# Fitting a helical minibinder to a DUF3303 protein

The surface covered by this binder ran from a helical face of the target, across an aromatic patch, to a loop and the adjoining strands. The target was a DUF3303 domain-containing protein from the Terrabacteria group, and the 69-residue minibinder met it with two helices.

Target sequence: MIVHYMFQIHPDQKERAKDELRRLKTVVQKHGGRNFKYYASTTSGTPNRLFIYEIDKLAHFDTLSTDPDFRAVKLDSLYTDATGTTWAEVPL

Starting binder sequence: SREVLRRIRGRLREFFREYLRARARLREVGEEEEEEREDISDTISFLRFPMSFIGSIYRSEAAALAASS

This is the structural model for those sequences.
């Protein structure tokens, strides 16, 4: 399944946001996350950032929640709103 | 599964309890104790991302489970 995390940042926070996402990526990998992608919107809309990765099970979020390295991520200090969701593939 | 969603809900409740305790502690600490106030403020900041990230995932999955029952 796919994890989507969308958020809005101020332009002057671009580098700090990447730093926090590297920290998030590292701890997510410890708990079974893979195939990380980070995108910026090509329009002036909101949200203007997307972080996406793959997991096998929702148990990922239970184990992630127990890791102090996860608590150390400060991405929320850089954005005004954020939305997380998961996606299951529907075969065509 | 329902068991996994219950465990995630439990993690969120733990985060909320810690958050509320830290806020209550901050109200009790005097202005002259600046170092302790900063420590409590740091604790609050360490809880905001987990509650936001896990909270939005949990709400999405809980809504899907409720709709399927």
């Amino acid at each position: 399944m796919i994890v989507h995390y969308m958020f809005q940042i101020h332009p002057d926070q671009k580098e700090r946001a990447k730093d926090e996402l590297r920290r998030l990526k590292t701890v997510v990998q410890k708990h079974g996350g893979r195939n990380f992608k980070y995108y910026a919107s090509t329009t002036s809309g909101t949200p203007n950032r997307l972080f996406i990765y793959e997991i096998d099970k929702l148990a990922h979020f239970d184990t992630l929640s127990t890791d102090p390295d996860f608590r150390a991520v400060k991405l929320d200090s850089l954005y005004t709103d954020a939305t997380g969701t998961t996606w299951a593939e529907v075969p065509l | 599964s329902r068991e996994v969603l219950r465990r995630i809900r439990g993690r969120l409740r733990e985060f909320f309890r810690e958050y509320l305790r830290a806020r209550a502690r901050l109200r009790e600490v005097g202005e002259e104790e600046e170092e302790e106030r900063e420590d409590i403020s740091d604790t609050i900041s360490f809880l905001r991302f987990p509650m936001s990230f896990i909270g939005s995932i949990y709400r999405s999955e809980a809504a899907a489970l409720a709709a399927s029952s």

Binder helix 1 lay along target L58, F61, D62 and S65, while helix 2 covered target Y5, F70 and their surroundings. Every structure and outcome here was computed, with predicted interface quality standing in for measured affinity. Each mutant was built on and compared with the current lead, initially the starting design, and only improvements were carried forward.

## The aromatic patch and its borders

With F46M+S52W, the binder was predicted to perform like the current lead. Binder F46 had rested against target A72 and K74, whereas methionine only grazed R71 and A72. Binder W52 exchanged serine's hydrogen bonds to target Y5 and Y79 for packing against those rings and A82. Gains and losses may have cancelled.

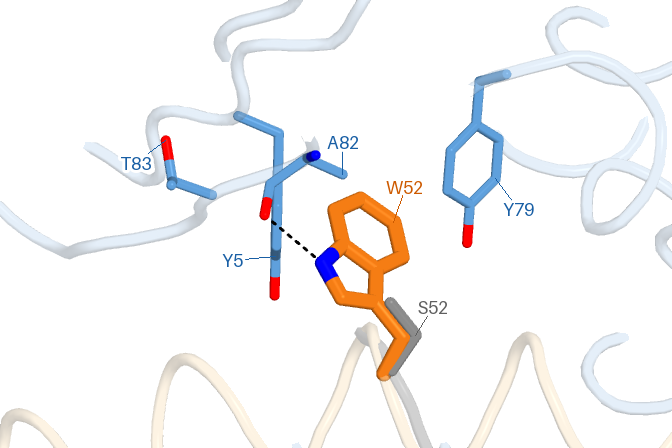
Binder S52W, with the old side chain in gray, the new one in orange, and target Y5, Y79, A82 and T83 in blue. Throughout, dashed lines are the polar contacts of just the one model drawn; the text counts only contacts that most of the models share.

The F49W mutant's predicted binding paralleled that of the current lead. Binder F49 sat among target Y5, L24, F70, V73 and L75. Tryptophan kept those neighbors, added target F51 and Y79 and lost D76, suggesting that this hydrophobic pocket accepted a larger ring without rewarding it.

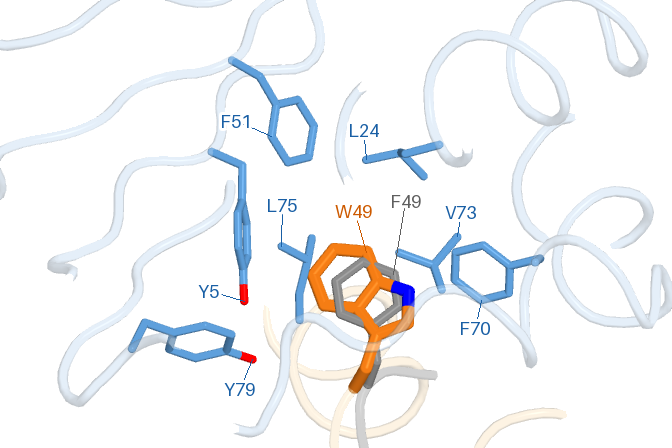
Binder F49W among target Y5, L24, F51, F70, V73, L75 and Y79.

Following I8W, the complex was predicted to be less stable. Binder I8 had leaned on target F61, and the mutant could not be placed reliably. Tryptophan may have been too bulky for that space.

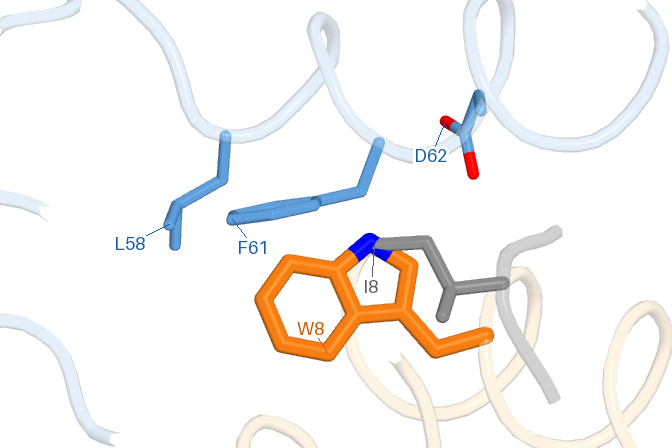
Binder I8W near target L58, F61 and D62.

The computed interface for L47F+F53L was likely worse than that of the current lead. Binder L47 had only brushed target R71, while binder F53 nestled against target Y5, F61 and F70. No dependable binding arrangement emerged. Losing the central aromatic ring was a plausible cause, but neither replacement was tested alone.

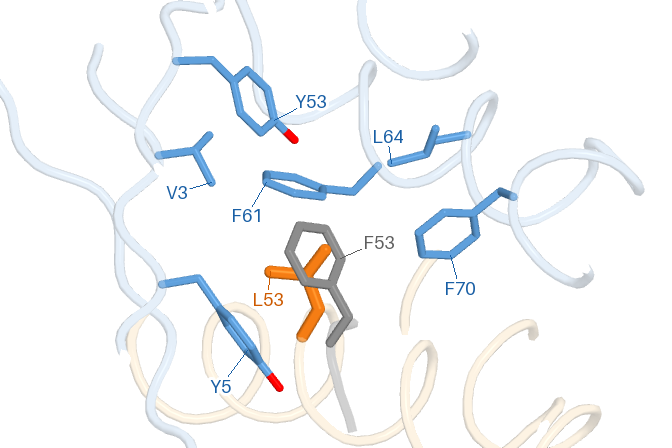
Binder F53L among target V3, Y5, Y53, F61, L64 and F70.

R48Q yielded a binder predicted to be equivalent to the current lead. Glutamine still touched target D76 but gave up arginine's salt bridge to it, and binder S52 lost its hydrogen bond to target Y79. Neither interaction appeared essential.

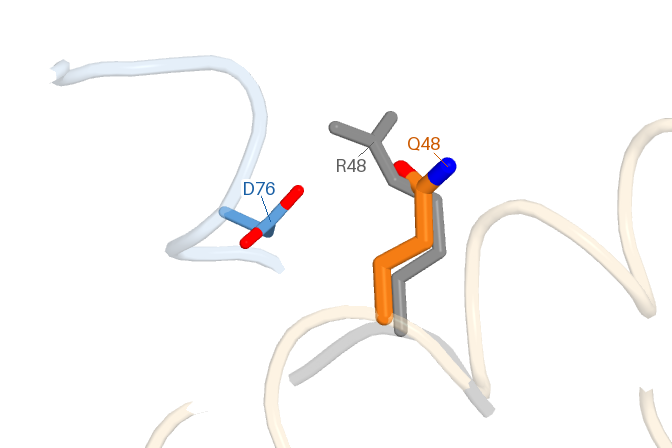
Binder R48Q beside target D76.

## Binder helix 1 and the target's helical face

With F15Q, the binder was predicted to underperform the current lead. Binder F15 had lain against target S65 and R71, and the mutant's position on the target was uncertain. A flat ring can cover the hydrocarbon part of an arginine, which flexible, polar glutamine probably did less well.

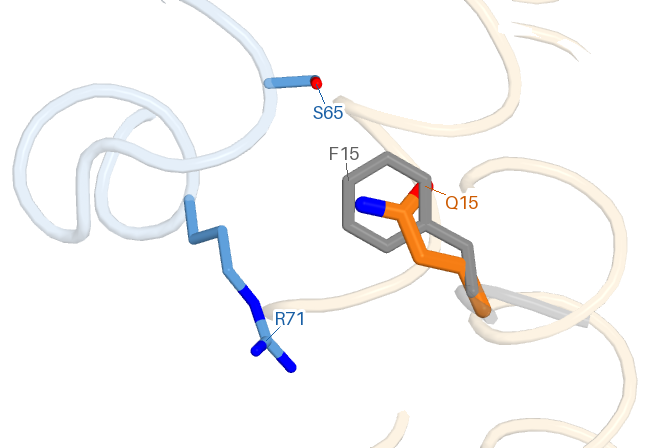
Binder F15Q near target S65 and R71.

The I8A mutant's predicted binding fell far below that of the current lead. No trustworthy placement was found, but alanine was presumably too short to preserve isoleucine's contact with target F61. Together with I8W, this suggested a narrow range of acceptable sizes.

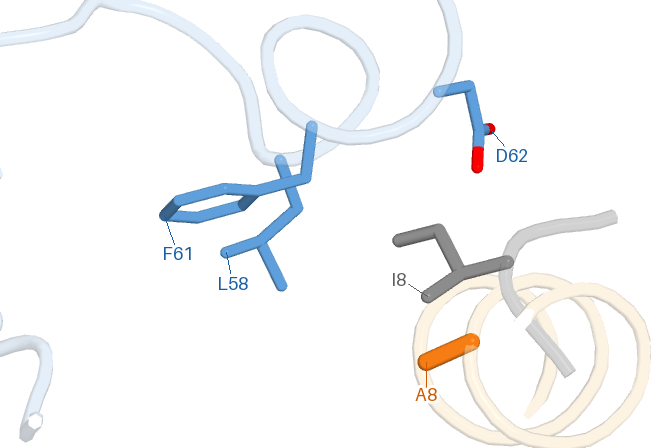
Binder I8A near target L58, F61 and D62.

Following R11H, the complex was predicted to be far more stable, and this mutant became the current lead. Binder R11 had formed a salt bridge with target D62 and touched S65 and T66. Histidine settled against target D62 and S65, hydrogen bonding to both the side chain and the backbone of D62. Binder S52 lost its bond to target Y79. A compact ring with well-aimed hydrogen bonds may have suited this spot better than a long, mobile charge.

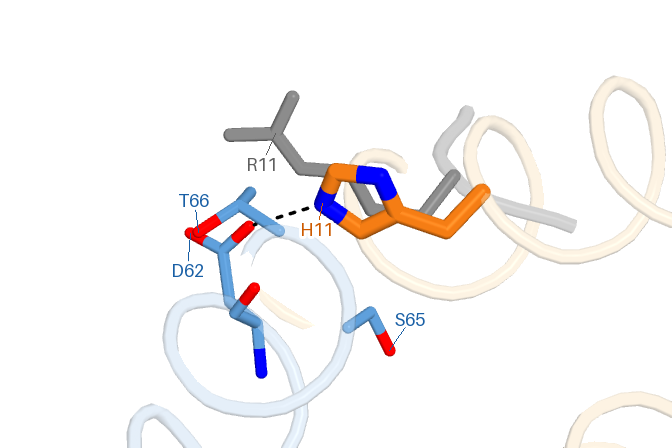
Binder R11H beside target D62, S65 and T66.

The computed interface for I8L was far worse than that of the current lead. Binder I8 now touched both target F61 and D62, but leucine kept only F61, and binder F53 lost contact with target Y53. Since leucine and isoleucine are the same size, the position of the branch seemed to matter.

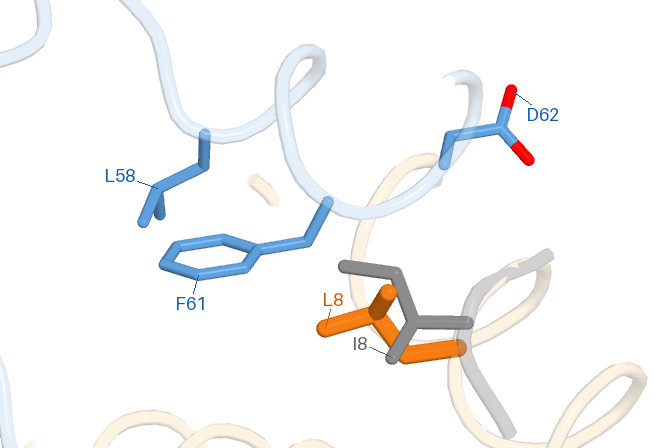
Binder I8L near target L58, F61 and D62.

## Binder helix 2 over the rings and strands

I54L+E61L yielded a binder predicted to be looser than the current lead. Binder L54 retained isoleucine's contacts with target F61 and F70. Binder L61 stayed against target L58 but lacked glutamate's hydrogen bond to target T86, and binder I8 lost contact with target D62. Either replacement could have been responsible.

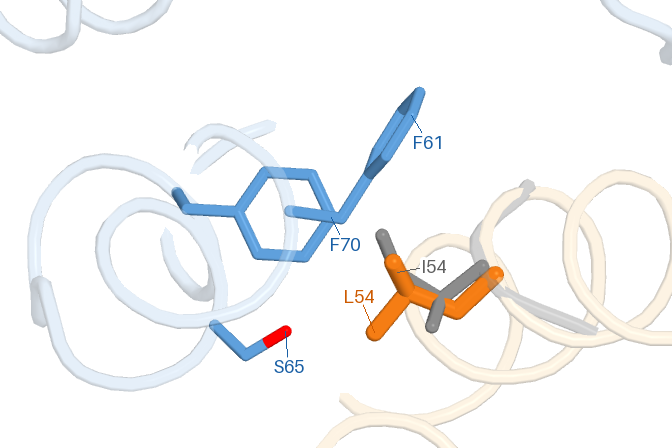
Binder I54L near target F61, S65 and F70.

With I54M, the binder was predicted to underperform the current lead by a wide margin. Methionine still met target F61 and F70, so its own contacts did not explain the drop. Elsewhere, binder I8 parted from target D62 and binder F53 from target Y53, hinting that isoleucine helped seat both helices.

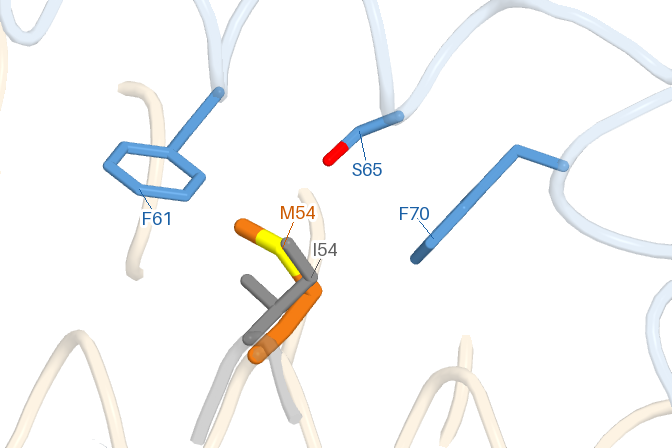
Binder I54M near target F61, S65 and F70.

The P50A+S52N mutant's predicted binding surpassed that of the current lead, and both replacements were carried forward. Alanine kept proline's contact with target F70, and asparagine kept serine's hydrogen bond to target Y5. The differences lay elsewhere: binder D42 and S45 gained packing against target K74, and S45 bonded to the backbone of target D76. Binder F15, F46 and I57 lost contacts with target R71, K74 and G84, respectively. Removing a proline may have relaxed the helix, but neither replacement could be credited alone.

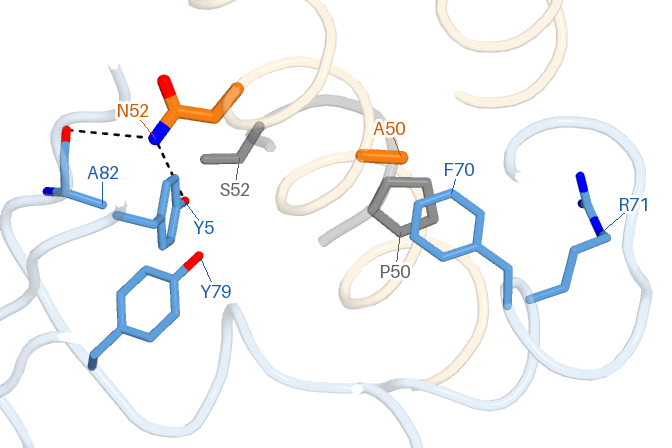
Binder P50A+S52N with target Y5, F70, R71, Y79 and A82.

## The flanks around target D62 and D76

Following I8L in this new background, the complex was predicted to be less stable than with the current lead. Leucine preserved the contacts with target F61 and D62, and binder S60 gained a hydrogen bond to target T85. The contacts did not account for the loss, but isoleucine was again preferred.

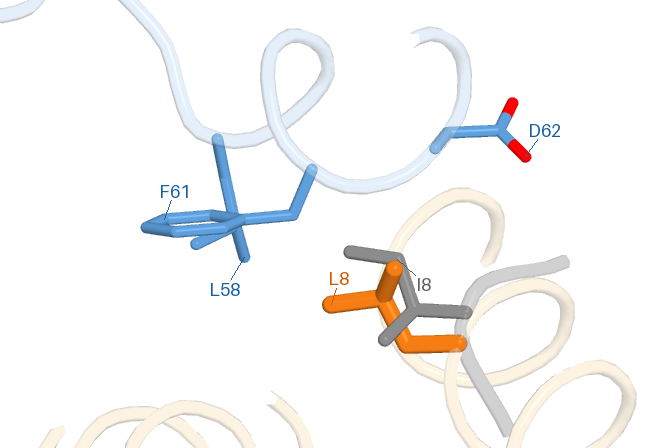
Binder I8L beside target L58, F61 and D62.

The computed interface for F46A was likely on a par with that of the current lead. Binder F46 had touched target F70 and R71, whereas alanine met A72 and K74. Binder F15 regained target R71, binder F49 reached target Y79, and binder S45 hydrogen bonded to target S77, perhaps compensating for the missing ring.

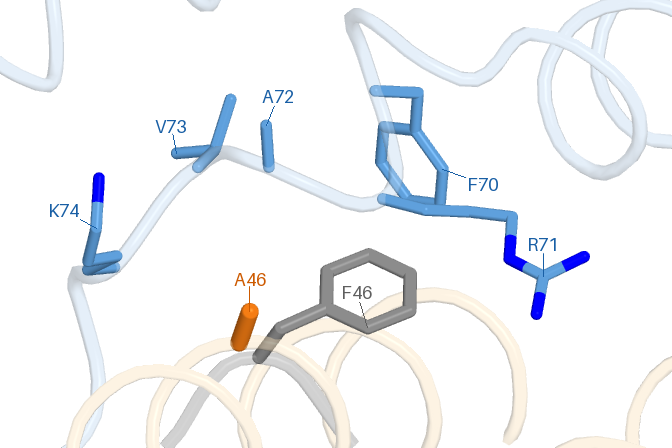
Binder F46A beside the target stretch from F70 to K74.

R48A yielded a binder expected to match the current lead. Alanine remained against target D76 without the salt bridge. As with glutamine, the charge seemed dispensable, as it often is where water competes for an ion pair.

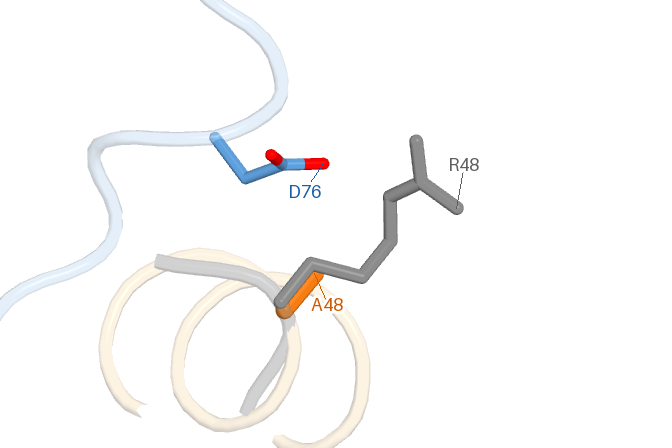
Binder R48A beside target D76.

With R7V+I8V, the binder was predicted to perform far worse than the current lead. Binder V7 touched target D62 without arginine's salt bridge, while binder V8 lost that aspartate and scarcely reached target F61. Binder H11 also lost its bond to the target D62 backbone, and binder S45 and F49 lost packing against target K74 and V73, respectively. A new salt bridge from binder D42 to target K74 apparently could not compensate. The cost of each replacement could not be separated.

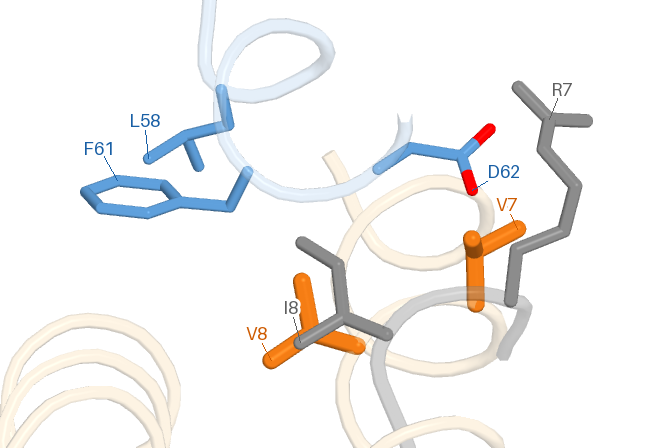
Binder R7V+I8V near target L58, F61 and D62.

The R48G mutant's predicted binding exceeded that of the current lead, and the replacement was kept. Glycine gave up the salt bridge and hardly met target D76, but binder S45 gained hydrogen bonds to the target K74 backbone and to target S77, plus a backbone-to-backbone bond with target D76. Glutamine and alanine had removed the charge without benefit, so glycine's minimal size or flexibility may have let this helical turn approach more closely.

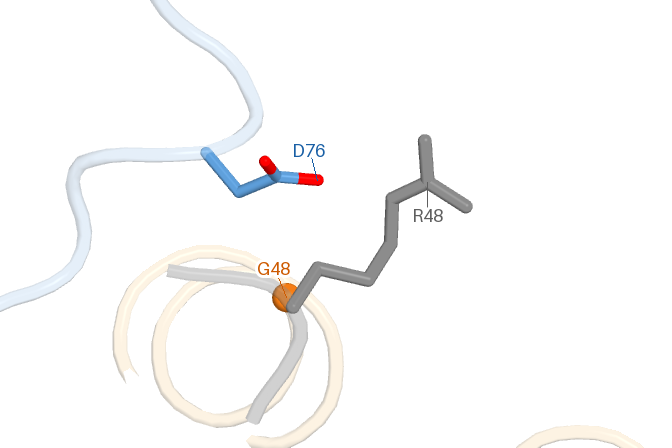
Binder R48G beside target D76.

## The whole interface

The best design overall carried R11H+R48G+P50A+S52N. Its interface was modelled with confidence, and its predicted binding was far better than that of the starting design.

Final binder sequence: SREVLRRIRGHLREFFREYLRARARLREVGEEEEEEREDISDTISFLGFAMNFIGSIYRSEAAALAASS

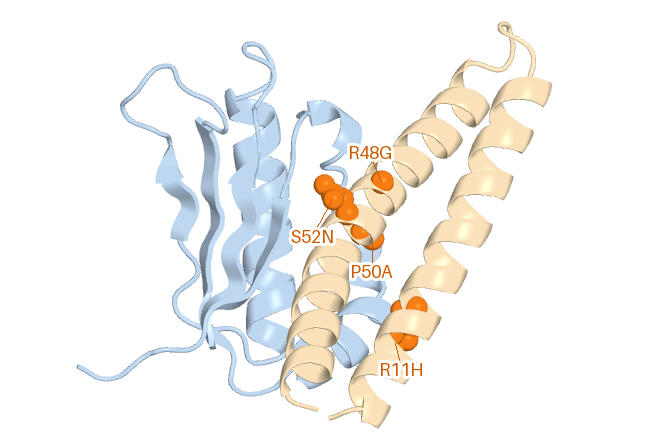
The final complex, with the target in pale blue, the binder in pale orange, and side chains that differ from the start as orange spheres.

On binder helix 1, the predictions favored a precise fit around target F61 and D62: isoleucine at position 8, a hydrogen-bonding histidine at 11 and, beside target S65, phenylalanine at 15. They argued against enlarging, shrinking or rebranching binder I8. Binder R7 seemed worth keeping, although it was never replaced alone.

On binder helix 2, the favored designs covered the target's aromatic patch with rings at 49 and 53 and isoleucine at 54, where methionine was a replacement to avoid. Support for binder F53, E61, A50 and N52 came only from paired replacements. Near target K74 to S77, the predictions required neither the binder's ring at 46 nor its charge at 48. They favored glycine at 48, with serine at 45 hydrogen bonding to the target's backbone.